Student: The target is the pyrroloquinoline quinone biosynthesis peptide chaperone PqqD, from Roseobacteraceae.

Target sequence: MSADGQPQRLIVTGDMALALPRHVQLRYNKPREMWLLLAPERVLTPDPIAVVVLEKCDGAKSLHDIAVELSETYAAPVERIEADVIDMMQDLADKGFLTRTEAP

Starting minibinder sequence: GLKKEIKKLLKEYKKAHEEISKGEKGGKGSVEELQKDKNILYNYLKEILKLKKMLKDDDDELLNADIEILEIKVQLFQNYIESKIAALQ

Modelled complex:
Amino acid sequence: MSADGQPQRLIVTGDMALALPRHVQLRYNKPREMWLLLAPERVLTPDPIAVVVLEKCDGAKSLHDIAVELSETYAAPVERIEADVIDMMQDLADKGFLTRTEAP
Amino acid sequence: GLKKEIKKLLKEYKKAHEEISKGEKGGKGSVEELQKDKNILYNYLKEILKLKKMLKDDDDELLNADIEILEIKVQLFQNYIESKIAALQ
């Protein structure tokens, strides 16, 4: 347990519901025609699939549930999609762009 | 010009972020110190507003987007500080 507000490394799993913390914003930059993931001192340009996943990260849906929705959209095995989603979200979580919420 | 002033503010903001973050990790994360950090960030927002007033609707679209991004980044840092204050209370 972090007593001084420093988070432990979040190990992302499929049963987690994730969200952008208040200090992070996903935003479309129309003049540059690209998505930006904004934080106080850095900007990322997430790939299009990461954007689709992040738009579904509402703090309530688990990554597994998101993978199920995507498997229906892309006609691909849910296990493959979930592994890819976990990898993408792990990278972002390691960079401080995601926070865990408890999905009951 | 304005592009140089925006770059200067970006550099100053990055330095302010580093100083605030170091103070927090060094045990200076009291509510009072965090409120002072928020006030510092508010002053950056006032400088950004001044620069935005110097930009007109038909000015460089990319430059307008860049200053808006800087404004958002400073606001996001205020949100971060607010979350830290809330965690202490």

Tutor: All structures and binding effects here are computed, and would need experiments to confirm them.

Student: The first trial is E68W. The binder's Glu68 forms a salt bridge with the target's Arg27. Is there any binding benefit?

Tutor: None, it's a predicted liability. Trp68 lies against the target's Arg27 and Asn29, while the binder's Leu62 loses contact with target Pro31. A bulky neutral ring probably cannot make up for the lost charge pair.

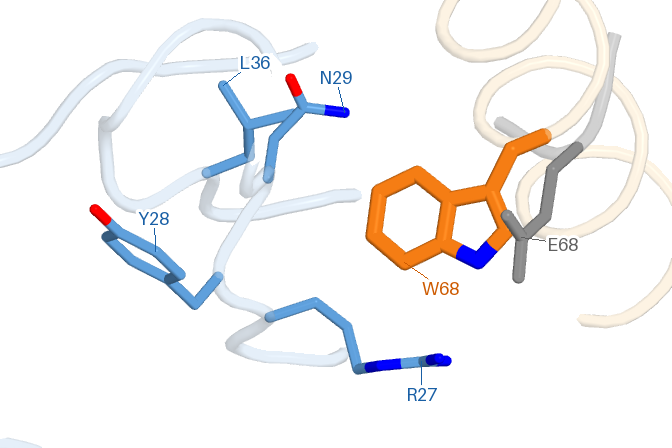
E68W beside target Arg27, Tyr28, Asn29 and Leu36, with the old side chain gray, the new one orange and target residues blue. In every panel, a dashed line is a polar contact in that particular model; a bond that most other predictions lack is treated as absent in the text.

Student: Next come E68K, K73Y and Y80H. Glu68 pairs with target Arg27, Lys73 touches target Val43, and Tyr80 meets target His23. Beneficial, detrimental or neutral?

Tutor: Detrimental, by prediction. Tyr73 reaches the target's Arg42 and Val43, and His80 shifts to its Pro40, but Lys68 has no stable partner. Putting a positive charge near an arginine is a plausible cause, though the three mutations aren't separated.

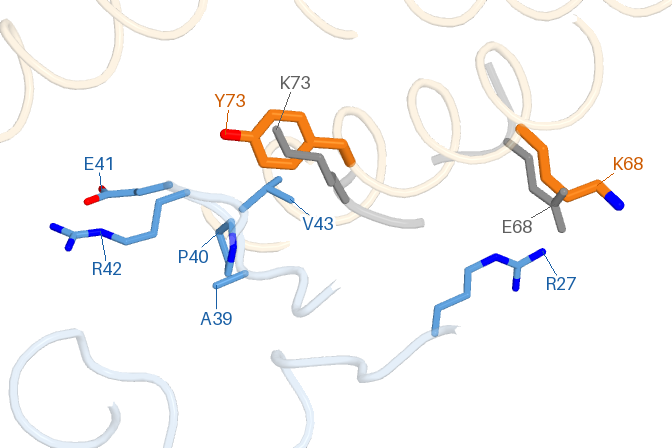
K73Y and E68K with target Arg27 and Ala39 through Val43.

Student: How do L63A and K73M alter recognition? Leu63 has no lasting target contact, and Lys73 touches only target Val43.

Tutor: Predicted recognition improves, and the design with both mutations becomes the incumbent. Ala63 stays out of contact, while Met73 lies along the target's Pro40, Glu41, Arg42 and Val43. A flexible, uncharged chain probably settles there more easily than lysine, whose charge is costly to bury, although Ala63 may also contribute.

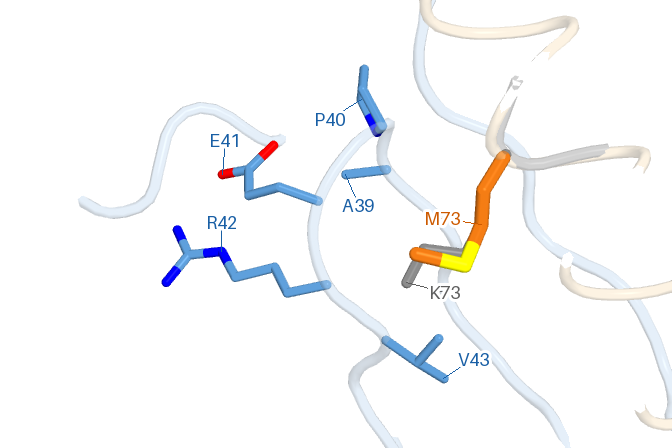
K73M with target Ala39 through Val43.

Student: Now K14N, H17F and F77Y. On the target, Lys14 grazes Glu41, His17 touches Pro40 and Glu41, and Phe77 rests on Pro40. Which binds more tightly, this variant or the incumbent?

Tutor: The incumbent is predicted to. Asn14 makes no stable contact, Phe17 keeps only target Glu41, and Tyr77 stays on target Pro40, which the binder's Met73 no longer touches. Thinner packing around that proline may explain the loss.

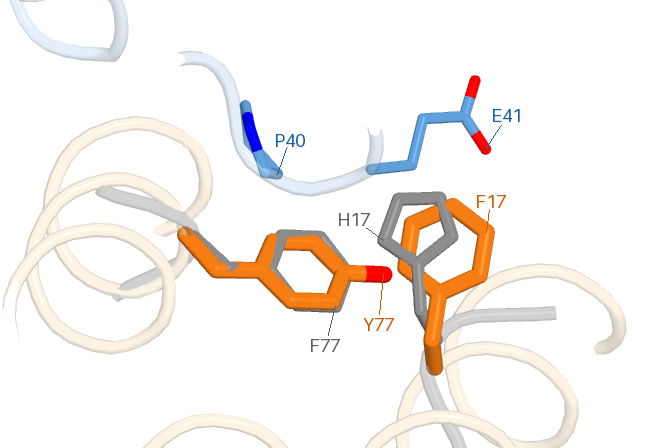
H17F and F77Y with target Pro40 and Glu41.

Student: How do H17L and D66Q affect the thermodynamic favorability of binding? His17 sits against target Pro40 and Glu41, and Asp66 has a salt bridge to target Arg32.

Tutor: It is predicted to drop sharply. Leu17 keeps both neighbors, but Gln66 only brushes the arginine, and the binder's Met73 loses target Pro40. I suspect the missing negative charge, though the effect of Leu17 can't be separated from it.

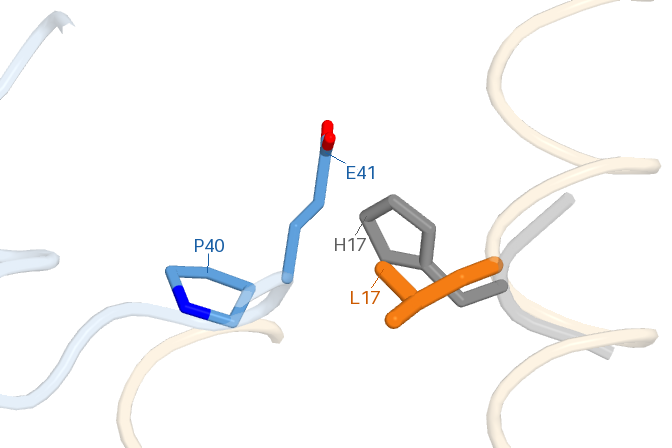
H17L with target Pro40 and Glu41.

Student: The binder's Leu62 rests against target Pro31 and Arg32. Before I put L62F on the order sheet, does it hurt binding?

Tutor: No, it's predicted to be essentially neutral, so the incumbent stays. Phe62 touches the same two residues, suggesting that this helical patch accepts either a branched or an aromatic hydrophobic group.

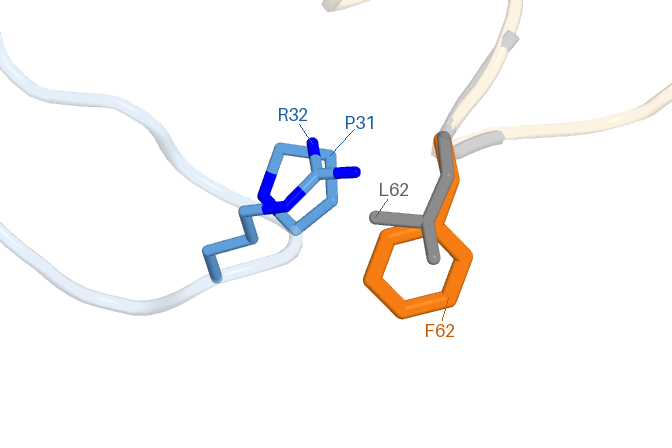
L62F with target Pro31 and Arg32.

Student: Is there any benefit from Q35E? Gln35, in the binder's second helix, has no regular contact with the target.

Tutor: No predicted benefit and no harm, and it isn't kept. Glu35 finds no partner either, so its charge is probably too remote to matter.

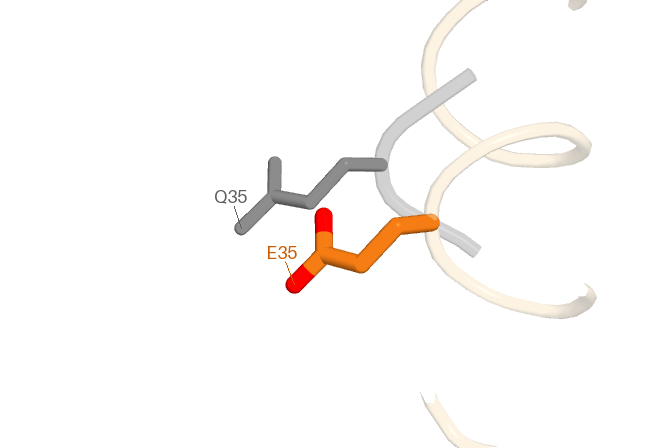
Q35E, with no target residue near enough to draw.

Student: Choose a label for G1S, L62F and A65S together: beneficial, detrimental or neutral. Gly1 has no stable target contact, Leu62 meets target Pro31 and Arg32, and Ala65 touches that same proline.

Tutor: Beneficial in the predictions, and all three enter the incumbent. Ser1 stays free and Phe62 keeps the same partners. Ser65 holds on to the proline and adds a hydrogen bond to target Asn29. Since L62F alone is neutral, that small hydroxyl is the likeliest explanation, though it isn't tested alone.

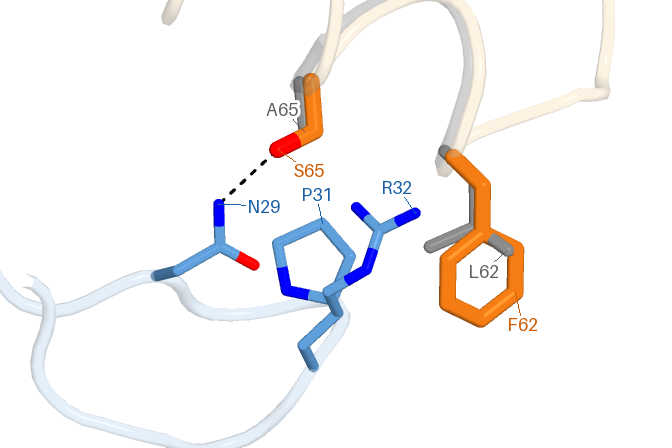
A65S and L62F with target Asn29, Pro31 and Arg32.

Student: What happens to recognition with F62Y, N79D and Y80L? Phe62 covers target Pro31 and Arg32, Asn79 touches target Arg22 and hydrogen bonds to its backbone, and Tyr80 meets target His23.

Tutor: Modelled recognition worsens. Tyr62 and Leu80 keep their partners, but Asp79 hardly reaches the arginine, and the binder's Leu76 loses target Val24. Aspartate lacks asparagine's side-chain hydrogen bond donor, which may be part of the cost despite its attractive charge.

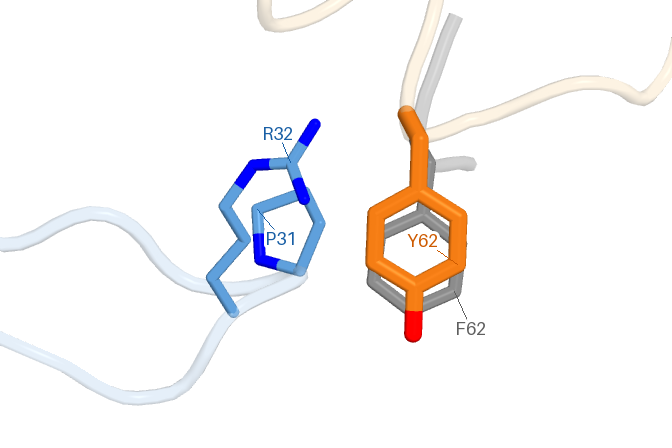
F62Y with target Pro31 and Arg32.

Student: Y80Q alone replaces the binder's ring against target His23. Does the variant or the incumbent bind more tightly?

Tutor: Neither; their predicted binding looks equivalent, and Tyr80 stays. Gln80 still lies against the histidine, so this contact apparently doesn't require an aromatic ring.

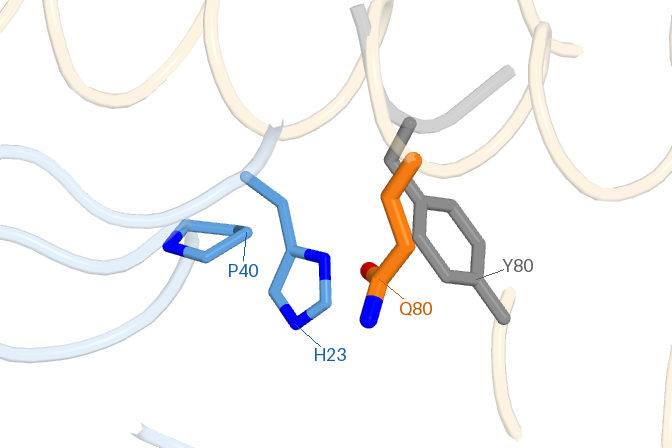
Y80Q with target His23 and Pro40.

Student: Take E61T, F62L and S65T. All three old residues touch target Pro31, with Phe62 also on target Arg32 and Ser65 bonded to target Asn29. How is the favorability of binding affected?

Tutor: It is computed to be about the same, so the incumbent stands. All those contacts persist. Threonine retains a hydroxyl for the hydrogen bond, which probably makes it a workable substitute at position 65.

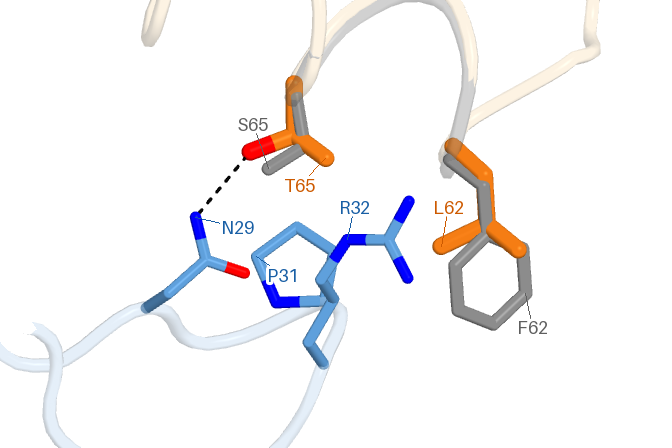
S65T and F62L with target Asn29, Pro31 and Arg32.

Student: Any benefit from Y13S, F62L and D66E? Tyr13 rests on target Pro40 and hydrogen bonds to its backbone, Phe62 touches target Pro31 and Arg32, and Asp66 pairs with that arginine.

Tutor: None, they're a large predicted liability. Glu66 keeps the salt bridge, but Leu62 only skims target Pro31, and both Ser13 and the binder's Met73 lose target Pro40. Leucine is tolerated at 62 in other trials, so I suspect the missing tyrosine, or a shift forced by the longer acid.

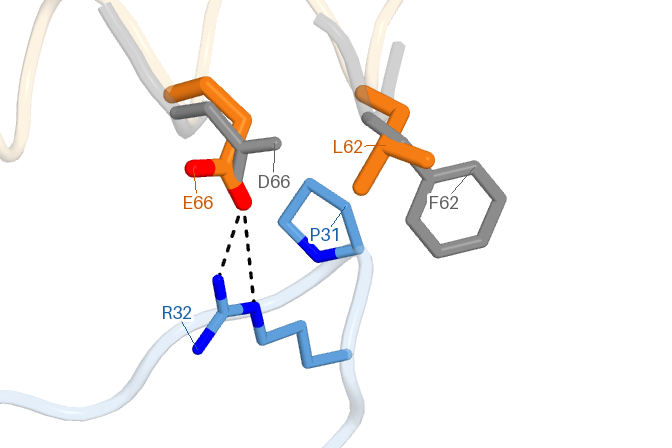
F62L and D66E with target Pro31 and Arg32.

Student: Which label fits S65T, E68W and S83Y? Ser65 meets target Asn29 and Pro31, Glu68 pairs with target Arg27, and Ser83 hydrogen bonds to target Arg22.

Tutor: Detrimental, as modelled. Thr65 keeps its hydrogen bond, Tyr83 leans on target Arg22, and Trp68 spreads over target Arg27, Tyr28, Asn29 and Leu36. Yet the salt bridges from binder positions 68 and 66 both disappear. As with E68W alone, extra packing seems a poor exchange for paired charges.

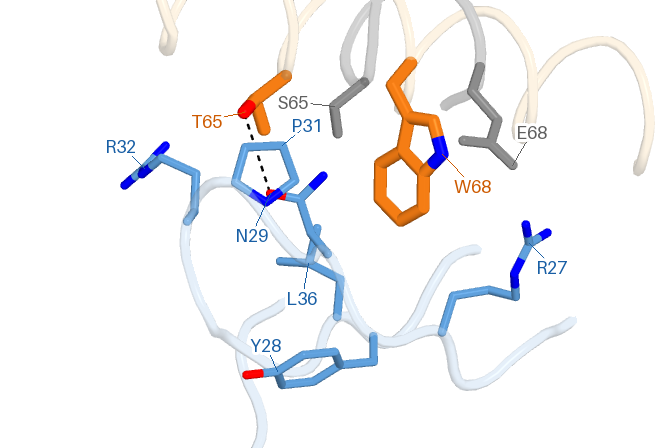
E68W and S65T with target Arg27, Tyr28, Asn29, Pro31, Arg32 and Leu36.

Student: The binder's Ile72 sits against target Arg27 and Leu38. How does I72Y alter recognition?

Tutor: Recognition is predicted to worsen. Tyr72 keeps both contacts and even hydrogen bonds to the arginine, while the binder's His17 loses target Pro40. The local contacts don't explain the result, though the larger ring might nudge the binder out of place.

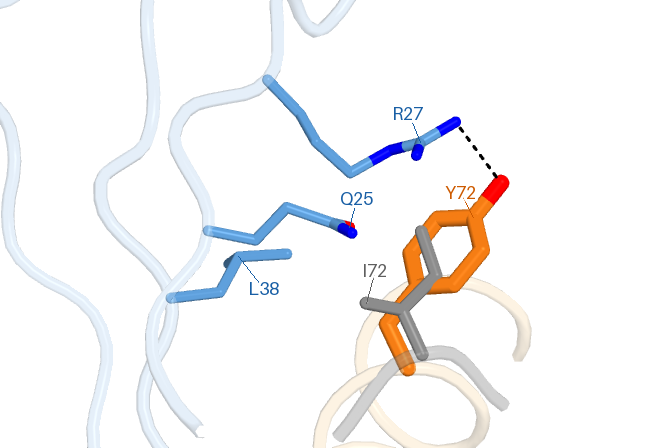
I72Y with target Gln25, Arg27 and Leu38.

Student: Compare S65Q, I72R and L76V together with the incumbent. Ser65 meets target Asn29 and Pro31, Ile72 touches target Arg27 and Leu38, and Leu76 nestles among target His23, Val24, Gln25, Leu38, Ala39 and Pro40. Which binds more tightly?

Tutor: The incumbent, by a wide predicted margin. The variant can't be placed reliably on the target, so its contacts are unknown. Arg72 might repel target Arg27, and Val76 might leave a gap, but both ideas are conjecture.

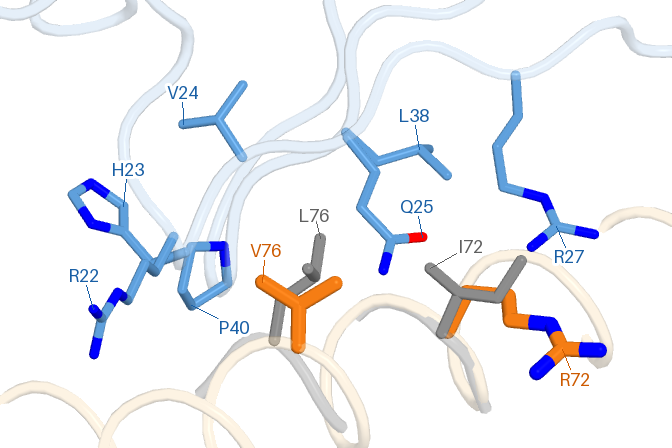
L76V and I72R with target Arg22 through Gln25, Arg27, Leu38 and Pro40.

Student: What does S83D do to the favorability of binding? Ser83 has a hydrogen bond to target Arg22.

Tutor: It goes up in the predictions, and Asp83 joins the incumbent. It presses against that loop arginine and forms a salt bridge, alongside the one from the binder's Glu82. A charged partner probably suits the arginine better than a neutral hydroxyl does.

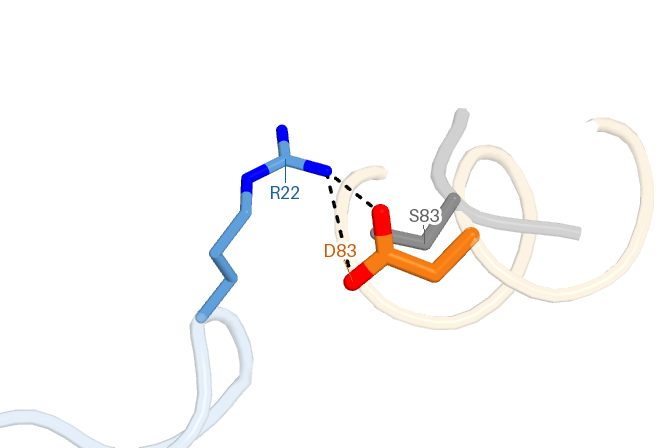
S83D with target Arg22.

Student: Before I order M73K, Y80H and E82W together, do they hurt? Met73 spans target Pro40 through Val43, Tyr80 touches target His23, and Glu82 pairs with target Arg22.

Tutor: Yes, predicted binding suffers badly. Lys73 loses target Arg42, His80 and Trp82 scarcely reach their partners, and the binder's Tyr13 stops packing against target Pro40. Removing a salt bridge while returning a charge to position 73 probably compounds the damage.

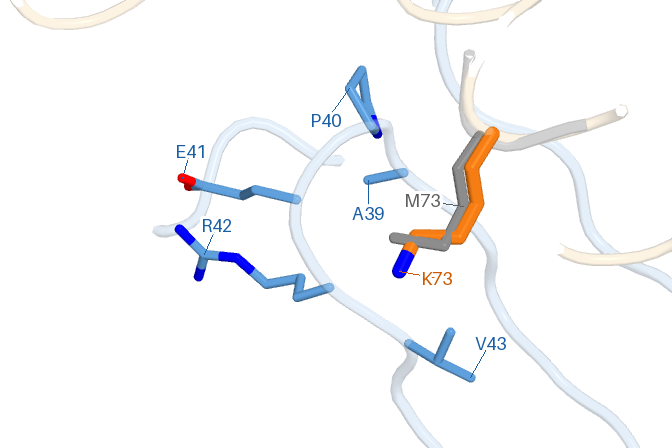
M73K with target Ala39 through Val43.

Student: Is anything gained from G23F, M73Q and L76N? The binder's Gly23 has no stable target contact, Met73 covers target Pro40 through Val43, and Leu76 sits between the target's His23 to Gln25 and Leu38 to Pro40 stretches.

Tutor: No, the prediction is a large loss. Phe23 finds no partner. Gln73 hydrogen bonds to the target backbone at Ala39 and Arg42. Asn76 does so at His23 and Leu38, and also bonds to target Gln25. Both pack less widely, so lost hydrophobic contact may outweigh the new bonds.

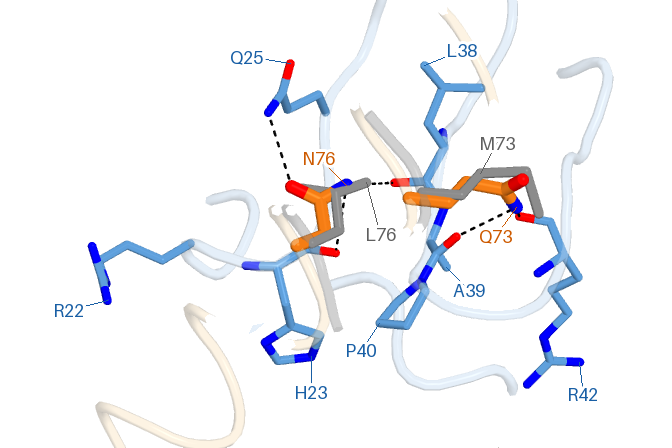
L76N and M73Q with target His23, Gln25, Leu38, Ala39, Pro40 and Arg42.

Student: And L76N by itself, replacing the leucine between those same stretches: beneficial, detrimental or neutral?

Tutor: Strongly detrimental, by prediction, so this mutation alone is enough for a large loss. Asn76 makes the same hydrogen bonds but packs only against target His23 and Pro40, and the binder's Met73, Asn79 and Asp83 also lose contacts. An amide must give up water to enter this site, so its new bonds probably don't repay the loss of a buried leucine.

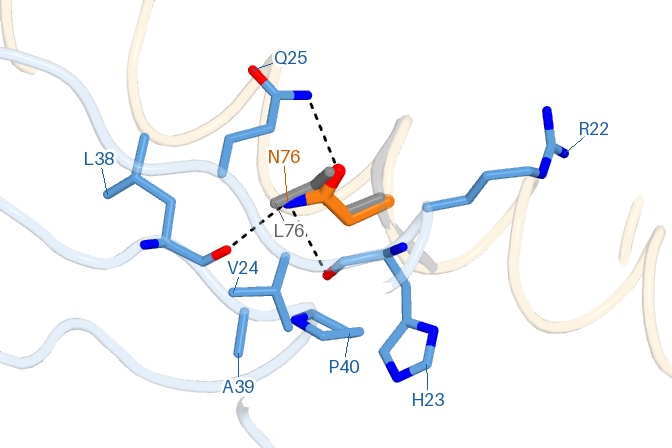
L76N with target Arg22 through Gln25 and Leu38 through Pro40.

Student: Which design is best overall?

Tutor: The one carrying G1S, L62F, L63A, A65S, K73M and S83D. It is predicted to bind far better than the start, with a confidently modelled interface.

Its sequence is: SLKKEIKKLLKEYKKAHEEISKGEKGGKGSVEELQKDKNILYNYLKEILKLKKMLKDDDDEFANSDIEILEIMVQLFQNYIEDKIAALQ

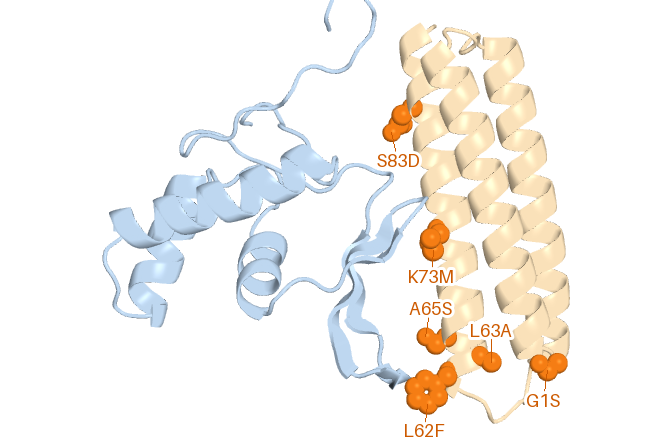
The final complex, with the target pale blue, the binder pale orange and side chains that differ from the start as orange spheres.

Student: So what does this target want from a binder?

Tutor: The predictions favor a helix, here the binder's third, with a hydrophobic middle and acidic flanks. In the middle, they favor Leu76 between the target's His23 and Pro40 segments, Ile72 on target Leu38, and Met73 along target Pro40 to Val43. Tyr13 and His17, from the binder's first helix, help cover that proline.

On the flanks, they favor acids facing the target's arginines: Asp66 for Arg32, Glu68 for Arg27, and Glu82 and Asp83 for Arg22. Serine or threonine at binder position 65 can bond to target Asn29, and Asn79 to the backbone of target Arg22. Position 62 accepts leucine or phenylalanine, and 80 tyrosine or glutamine.

Single mutations support the preferences at 68, 72, 76 and 83, while the other preferred residues are inferred from combinations. The predictions argue against giving up salt bridges, putting a large ring at 68 or 72, or making 76 polar, even when the replacement offers new hydrogen bonds.